Student: How should a binder cover a helical surface where exposed valines and methionine lie among charged side chains? The target is proline dehydrogenase from Streptomyces.

Target sequence: MGGTVLASAITGWSARQQVQAQARAEHAHWRRQVRRDAYSAFLAPATECQHALKMAGRAFVGERDTEEVDRRMQQAQGQLALAQAAWANLAVEGPETVEQAARSVYTTLKSTQTTLLAFRDSPADAPDGNVRFVERHAVEVARLSERIGEFTATARSALDDIGD

Starting minibinder: SETKEMMVEILKKLIDKVEDEKDKEEAKKLLEQLMEAEKLKTFIQTFLALLKVLFRALADQMTPEYDQLFDELTVLFLQYFAEEEAKEAQ

A model of the two together, with the target as the first chain:
């Protein structure tokens, strides 16, 4: 009688430990999925915006008044708005390091867009104006690539940390 | 110059990727004019015209390889411009 009760209690305790471990594993998987979705929701429009801004810069060289420049700038603006919304969601989901990396990407996207708009609106009469544009745009494009790489690495690290 | 030679090498790689025969021939002609340019102003104008043709010809197929070549070309162009400005400031 006593051995049967004790064995049943140990078996019941072990089964509950297994159920709790499974619940923790499923919660960690769900949290990882939620964050992965949030990071992808930012990265996708950020990289599309980057592409549109690079293509707009290349189309701007030579002649400023092209339909291609306007199309690429409109695409960039749409993607920038999506990236901004996704960044706000990252601030909620966290961690803070990923949110800060997303902020750096967003502000660099905005700066790159502002540079293109400033040159589009500037007088076309300066002899070296195209070279100054190419120089400033190239610096911002390189910085943007760096910021996106930093976001990607930070996001991966944050996802790898989930599961404790 | 060494910088100009590196630019020409990248431009040849990009021209080789152009599929449209008219665009490829126009780009080859502009490359010849670029190599023969003696004044910095002529070089800049020809280079920008060549970039416009190459972008028009390759934009729909902007692979990571082509994107990298355009970025490298931009860096070299800026380096070349700085080198030529320094010569004129002497």
């Amino acid at each position: 009688m006593g051995g049967t009760v004790l064995a049943s209690a140990i078996t019941g305790w072990s089964a509950r430990q297994q159920v709790q471990a499974q619940a923790r594993a499923e919660h960690a998987h769900w949290r990882r999925q939620v964050r992965r979705d949030a990071y992808s929701a930012f990265l996708a429009p950020a990289t599309e915006c980057q592409h549109a801004l690079k293509m707009a810069g290349r189309a701007f060289v030579g002649e400023r008044d092209t339909e291609e420049v306007d199309r690429r700038m409109q695409q960039a603006q749409g993607q920038l708005a999506l990236a901004q919304a996704a960044w706000a969601n990252l601030a909620v989901e966290g961690p803070e390091t990923v949110e800060q990396a997303a902020r750096s990407v967003y502000t660099t996207l905005k700066s790159t867009q502002t540079t293109l708009l400033a040159f589009r609106d500037s007088p076309a009469d300066a002899p070296d104006g195209n070279v100054r544009f190419v120089e400033r745009h190239a610096v911002e494009v390189a910085r943007l690539s760096e910021r996106i790489g930093e976001f990607t690495a930070t996001a991966r690290s944050a996802l790898d940390d989930i599961g404790d | 110059s060494e910088t100009k030679e590196m630019m020409v090498e990248i431009l040849k790689k990009l021209i080789d990727k152009v599929e449209d025969e008219k665009d490829k021939e126009e780009a080859k002609k502009l490359l010849e004019q670029l190599m023969e340019a003696e004044k910095l102003k002529t070089f800049i104008q020809t280079f920008l015209a060549l970039l416009k043709v190459l972008f028009r010809a390759l934009a729909d197929q902007m692979t990571p390889e082509y994107d990298q070549l355009f970025d490298e070309l931009t860096v070299l162009f800026l380096q070349y411009f700085a080198e030529e400005e320094a010569k004129e400031a002497q």

Tutor: It has to bury nonpolar surface while leaving charges either paired or in water. All structures and outcomes here are computed predictions, untested by experiment.

Student: The first step is K52I with L78F. Binder Lys52, in helix 3, forms a salt bridge with target Glu63; Leu78, in helix 4, touches target Val134 and Glu135.

Tutor: Predicted binding is weaker. No reliable pose emerges, so reasons are tentative: isoleucine cannot keep the bridge, and phenylalanine may be too bulky.

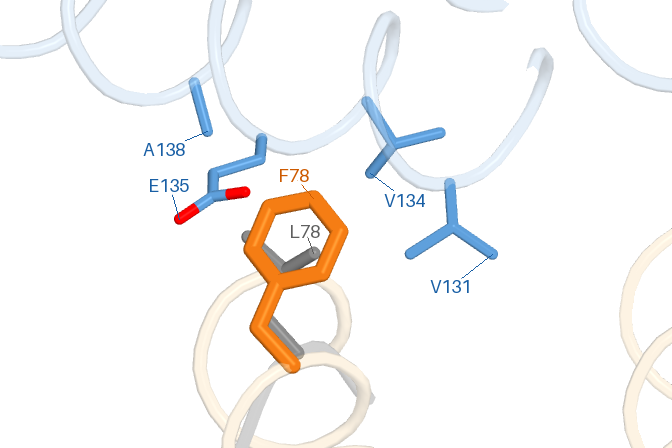
L78F is overlaid on the baseline pose near target Val134 and Glu135, with the old side chain gray, the new orange and target residues blue. The close-ups each come from a single predicted structure, whose polar contacts are dashed; only those that persist from model to model count as bonds in the text.

Student: What about I44M, L51V, M62W and D67E? Ile44 touches target Val131, Leu51 grazes target Val61, loop residue Met62 meets target His51 and Met55, and Asp67 bridges target Lys54 and Arg58.

Tutor: This comes out behind in the prediction, with its placement uncertain. Glutamate keeps the charge but may reach too far, and tryptophan could crowd the loop.

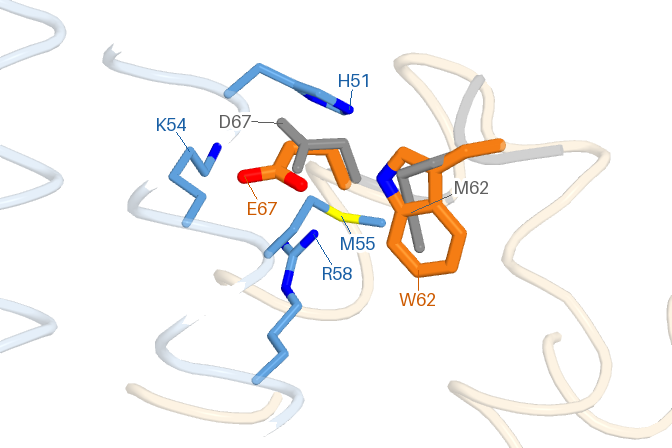
D67E and M62W are overlaid near target His51, Lys54, Met55 and Arg58.

Student: And D67L, F70Y, F77D and F81W, along helix 4? Asp67 and Phe70 contact target Arg58, while Phe77 and Phe81 cover target Val131.

Tutor: Predicted affinity decreases, and the pose is unresolved. Removing a paired charge and putting another against valine could both cost something.

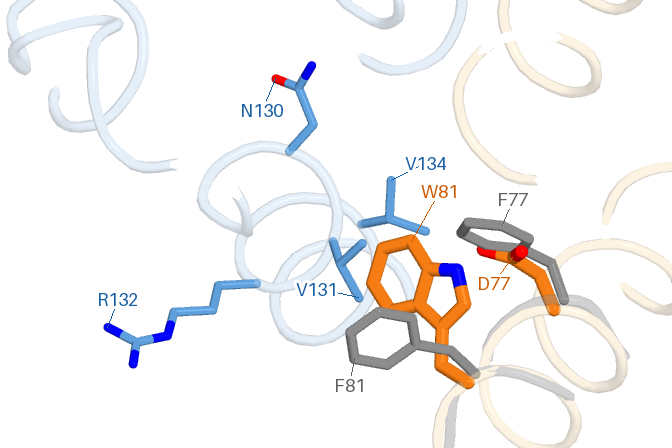
F81W and F77D are overlaid near target Val131 and Val134.

Student: Take I44M, L51R, M62G and L78K. Ile44, Leu51 and Leu78 lie by target valines, and Met62 by target Met55.

Tutor: The predicted effect is negative. There is no dependable pose, but charges probably suit those valines poorly, and glycine has no side chain to pack.

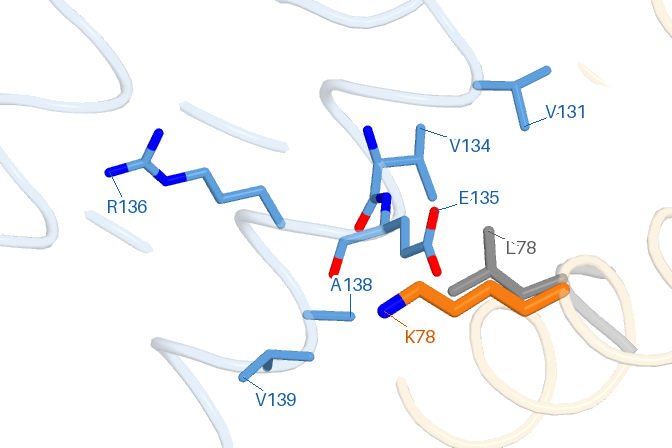
L78K is overlaid near target Val134, Glu135 and Val139.

Student: How do K13D, M62I, Q68E and A86E fare? Only Met62 has steady contacts, with target His51 and Met55.

Tutor: They are computed to be unfavorable, without a clear pose. Branched isoleucine or the added negative charge might be responsible.

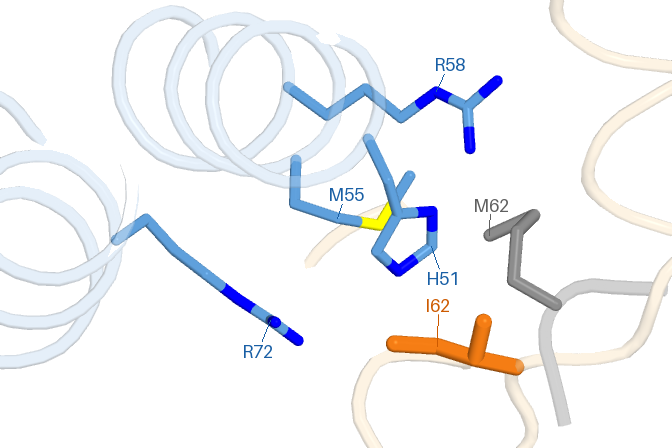
M62I is shown with target His51, Met55 and Arg58.

Student: Consider I44L, F55H, D67T and D71G. Ile44 meets target Val131, Phe55 rests on target Met55, Arg58 and Ala59, and both aspartates bridge target Lys54 and Arg58.

Tutor: Predicted binding weakens, so the start remains the baseline. Placement is uncertain, though losing both acids plausibly matters.

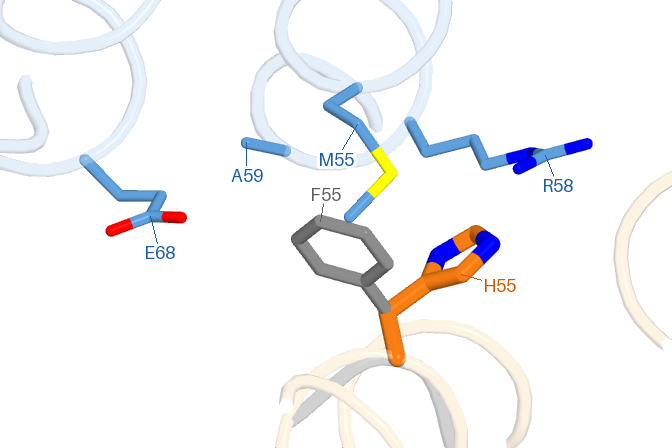
F55H is overlaid near target Met55, Arg58 and Ala59.

Student: What of F47Y with F81K? Phe47, in helix 3, has no steady partner, and Phe81 touches target Val131.

Tutor: Predicted affinity increases greatly, and this becomes the baseline. The binder shifts: Lys81 lies against target Glu135, while Tyr47 still lacks a steady contact. Binder Leu48 gains target Val131 and Val134, and Phe55 trades target Met55 and Ala59 for Val61. Lysine near an acid may favor this placement, although no salt bridge appears and neither edit is tested alone.

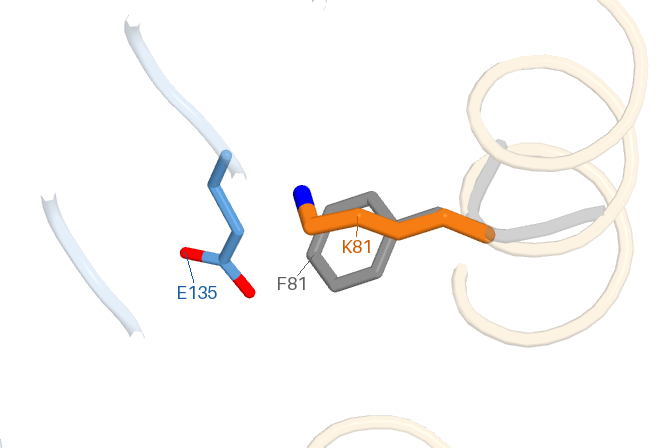
F81K is shown beside target Glu135, with the old binder laid onto the new pose.

Student: From there, what do D67Q and D71K do? Both aspartates still pair with target Lys54 and Arg58.

Tutor: The variant falls far behind in the prediction and has no reliable pose. Neutralizing one acid and reversing the other probably turns attraction into repulsion.

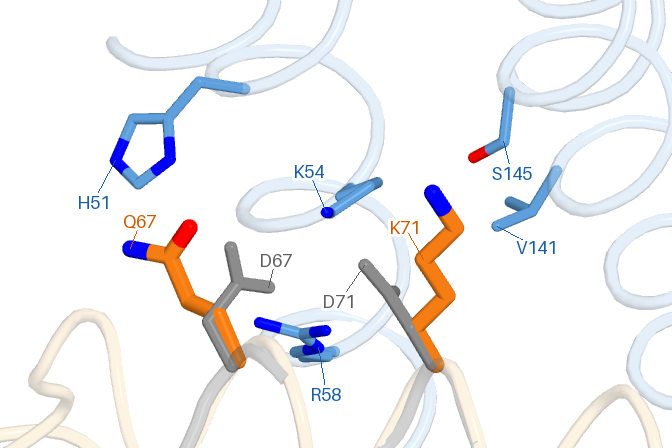
D67Q and D71K are overlaid near target Lys54 and Arg58.

Student: And Q33E, I44R, L48A and F55Y? Gln33, in helix 2, has no steady contact. Ile44 grazes target Val131 and Glu135, Leu48 touches target Asn130, Val131 and Val134, and Phe55 meets target Arg58 and Val61.

Tutor: Predicted binding is much stronger, and all four join the baseline. Arg44 packs against target Val131 and forms a salt bridge with target Glu135. Ala48 keeps both valines, and binder Tyr47 and Leu51 now reach target Val134, perhaps because alanine lets helix 3 settle closer. Tyr55 keeps the same partners and Glu33 has none. The credit belongs to the group.

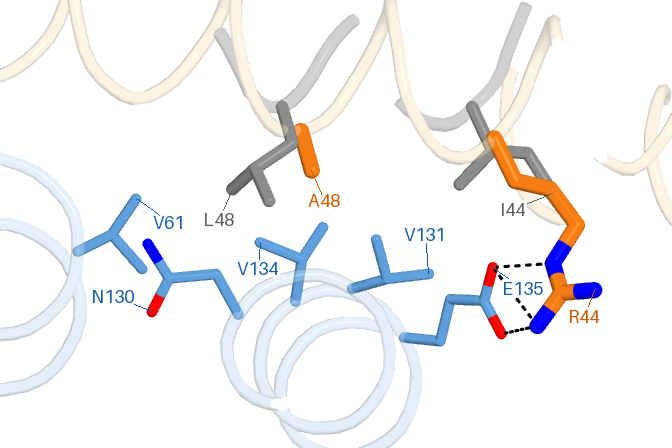
L48A and I44R are shown with target Val131, Val134 and Glu135.

Student: How about Q45Y and F77H? Gln45 brushes target Asp128 and Val131, and Phe77 now touches target Glu135.

Tutor: Predicted affinity is essentially unchanged, so the baseline stays. Tyr45 packs against both partners and hydrogen bonds to target Asp128, His77 keeps its contact, and binder Lys52 gains hydrogen bonds to the target backbone. The contacts don't explain the tie, though new hydrogen bonds often just replace those to water.

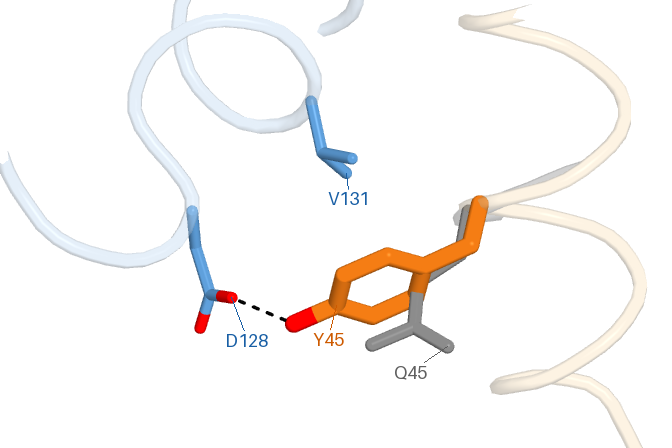
Q45Y is shown with target Asp128 and Val131.

Student: What happens with A48N and D71Y? Ala48 sits on target Val131 and Val134; Asp71 bridges target Lys54 and Arg58.

Tutor: The predicted effect is strongly negative. The binder lands elsewhere, with Asn48 on target Val92 and Tyr71 on target Trp87, Tyr106 and Thr107. A polar amide against valines and a missing acid may together undermine the earlier pose.

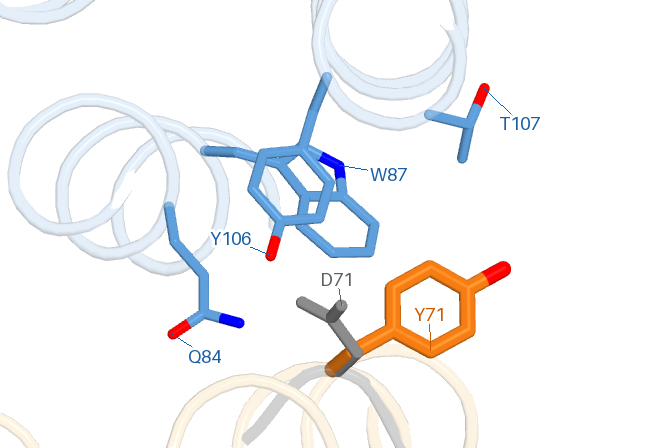
D71Y is shown near target Trp87, Tyr106 and Thr107, with the old binder laid onto the new pose.

Student: Take K52R and L78R. In the baseline, Lys52 lies on target Val61 and Gly62, and Leu78 on target Ala138 and Val139.

Tutor: They are computed to be highly unfavorable. Yet both arginines keep those partners, Arg78 adds target Ala142, and binder Lys81 bridges target Glu135. Placing a charge on a nonpolar patch may cost more than these contacts return.

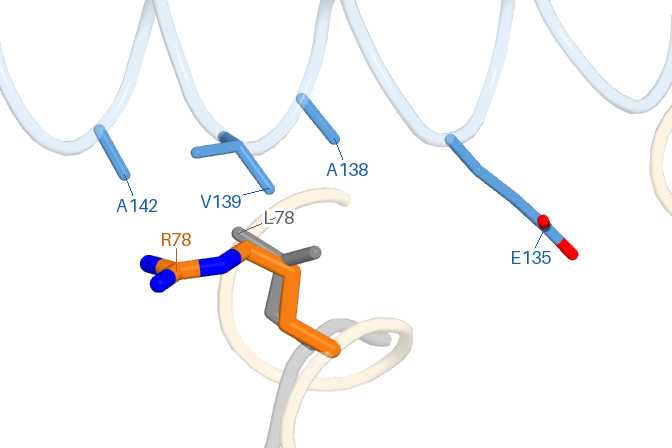
L78R is shown with target Ala138, Val139 and Ala142.

Student: And Q45K, Y55D, F77R and K81R? Gln45 skims target Asp128 and Val131, Tyr55 covers target Arg58 and Val61, and Phe77 and Lys81 touch target Glu135.

Tutor: Predicted affinity decreases sharply, leaving no clear pose. The charges look complementary, but may not compensate for lost aromatic packing.

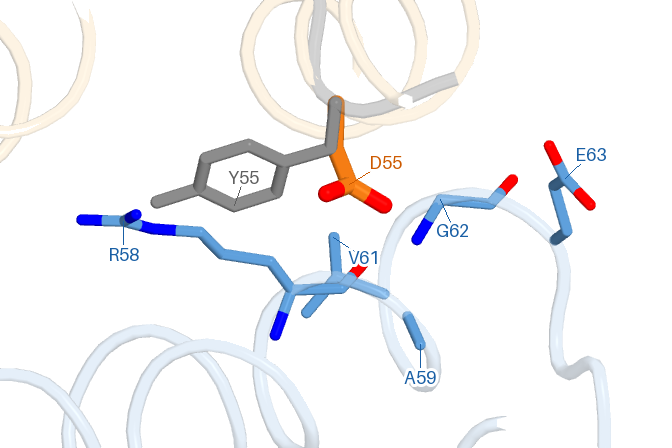
Y55D is overlaid near target Arg58 and Val61.

Student: Consider E5K, T42D, A48L and M62I. Glu5 and Thr42 lack steady contacts, Ala48 meets target Val131 and Val134, and Met62 touches target Met55 and Arg58.

Tutor: This comes out far behind in the prediction. Leu48 adds target Asn130, but binder Tyr47 and Leu51 lose target Val134, and Arg44 packs less against target Glu135. That fits leucine propping the helix away, although Ile62 also loses target Arg58 and the altered charges could contribute.

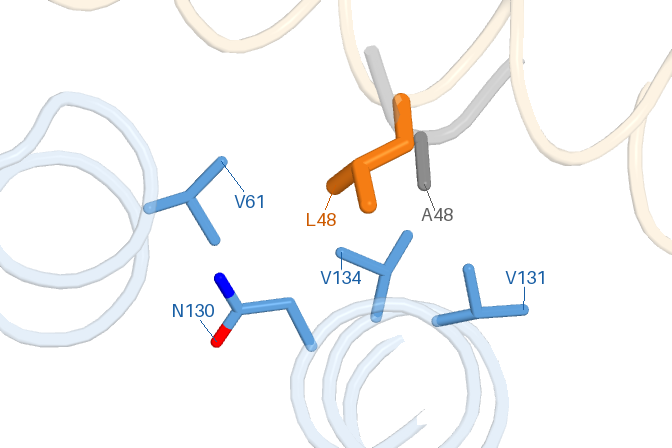
A48L is shown with target Asn130, Val131 and Val134.

Student: What about R44H, K52T, R56L and D67E? Arg44 bridges target Glu135, Lys52 and Arg56 line target Val61 through Glu63, and Asp67 pairs with target Lys54 and Arg58.

Tutor: Predicted binding is far weaker, and the pose is unresolved. Shorter side chains on helix 3 may miss their partners, while glutamate may distort the bridges.

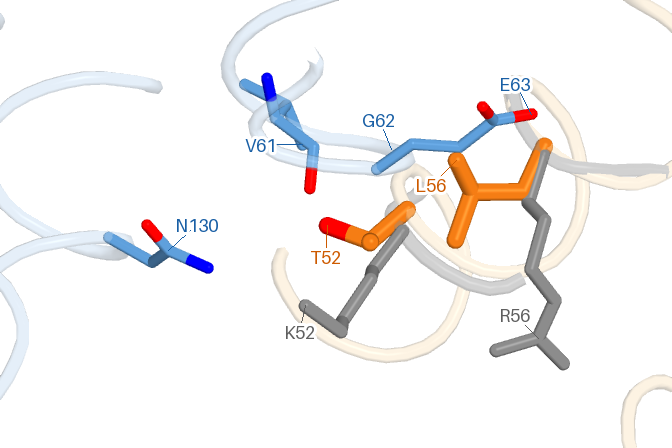
K52T and R56L are overlaid near target Val61, Gly62 and Glu63.

Student: Which design is best overall?

Tutor: The one carrying Q33E, I44R, F47Y, L48A, F55Y and F81K, which has a confidently modelled interface and much stronger predicted binding than the start.

Its sequence: SETKEMMVEILKKLIDKVEDEKDKEEAKKLLEELMEAEKLKTFRQTYAALLKVLYRALADQMTPEYDQLFDELTVLFLQYKAEEEAKEAQ

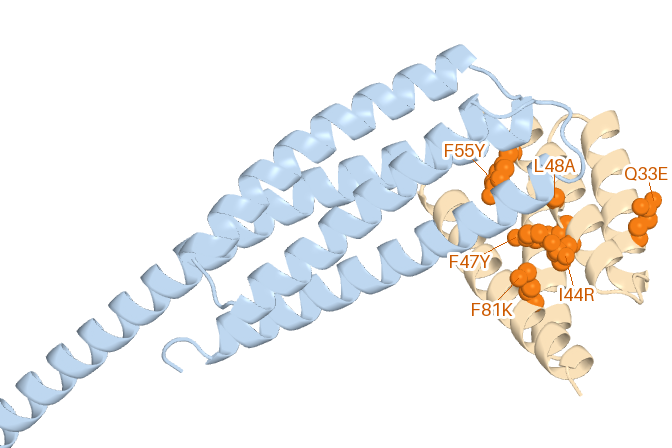
The whole complex shows the target in pale blue and the binder in pale orange, with side chains that differ from the start as orange spheres.

Student: So what does this target want from a binder?

Tutor: The predictions favor a close nonpolar fit flanked by paired charges. Binder Asp67 and Asp71 face target Lys54 and Arg58, while binder Arg44 and Lys81 face target Glu135. Small Ala48 appears to let Tyr47 and Leu51 reach target Val134. An aromatic at binder position 55 covers target Arg58 and Val61, flexible Met62 meets target Met55, and Leu78 suits target Ala138 and Val139.

They disfavor removing the acid pair, enlarging position 48, or charging positions 55 and 78, and extra contacts alone promise no gain. Since the edits come in groups, each single-position preference remains an inference.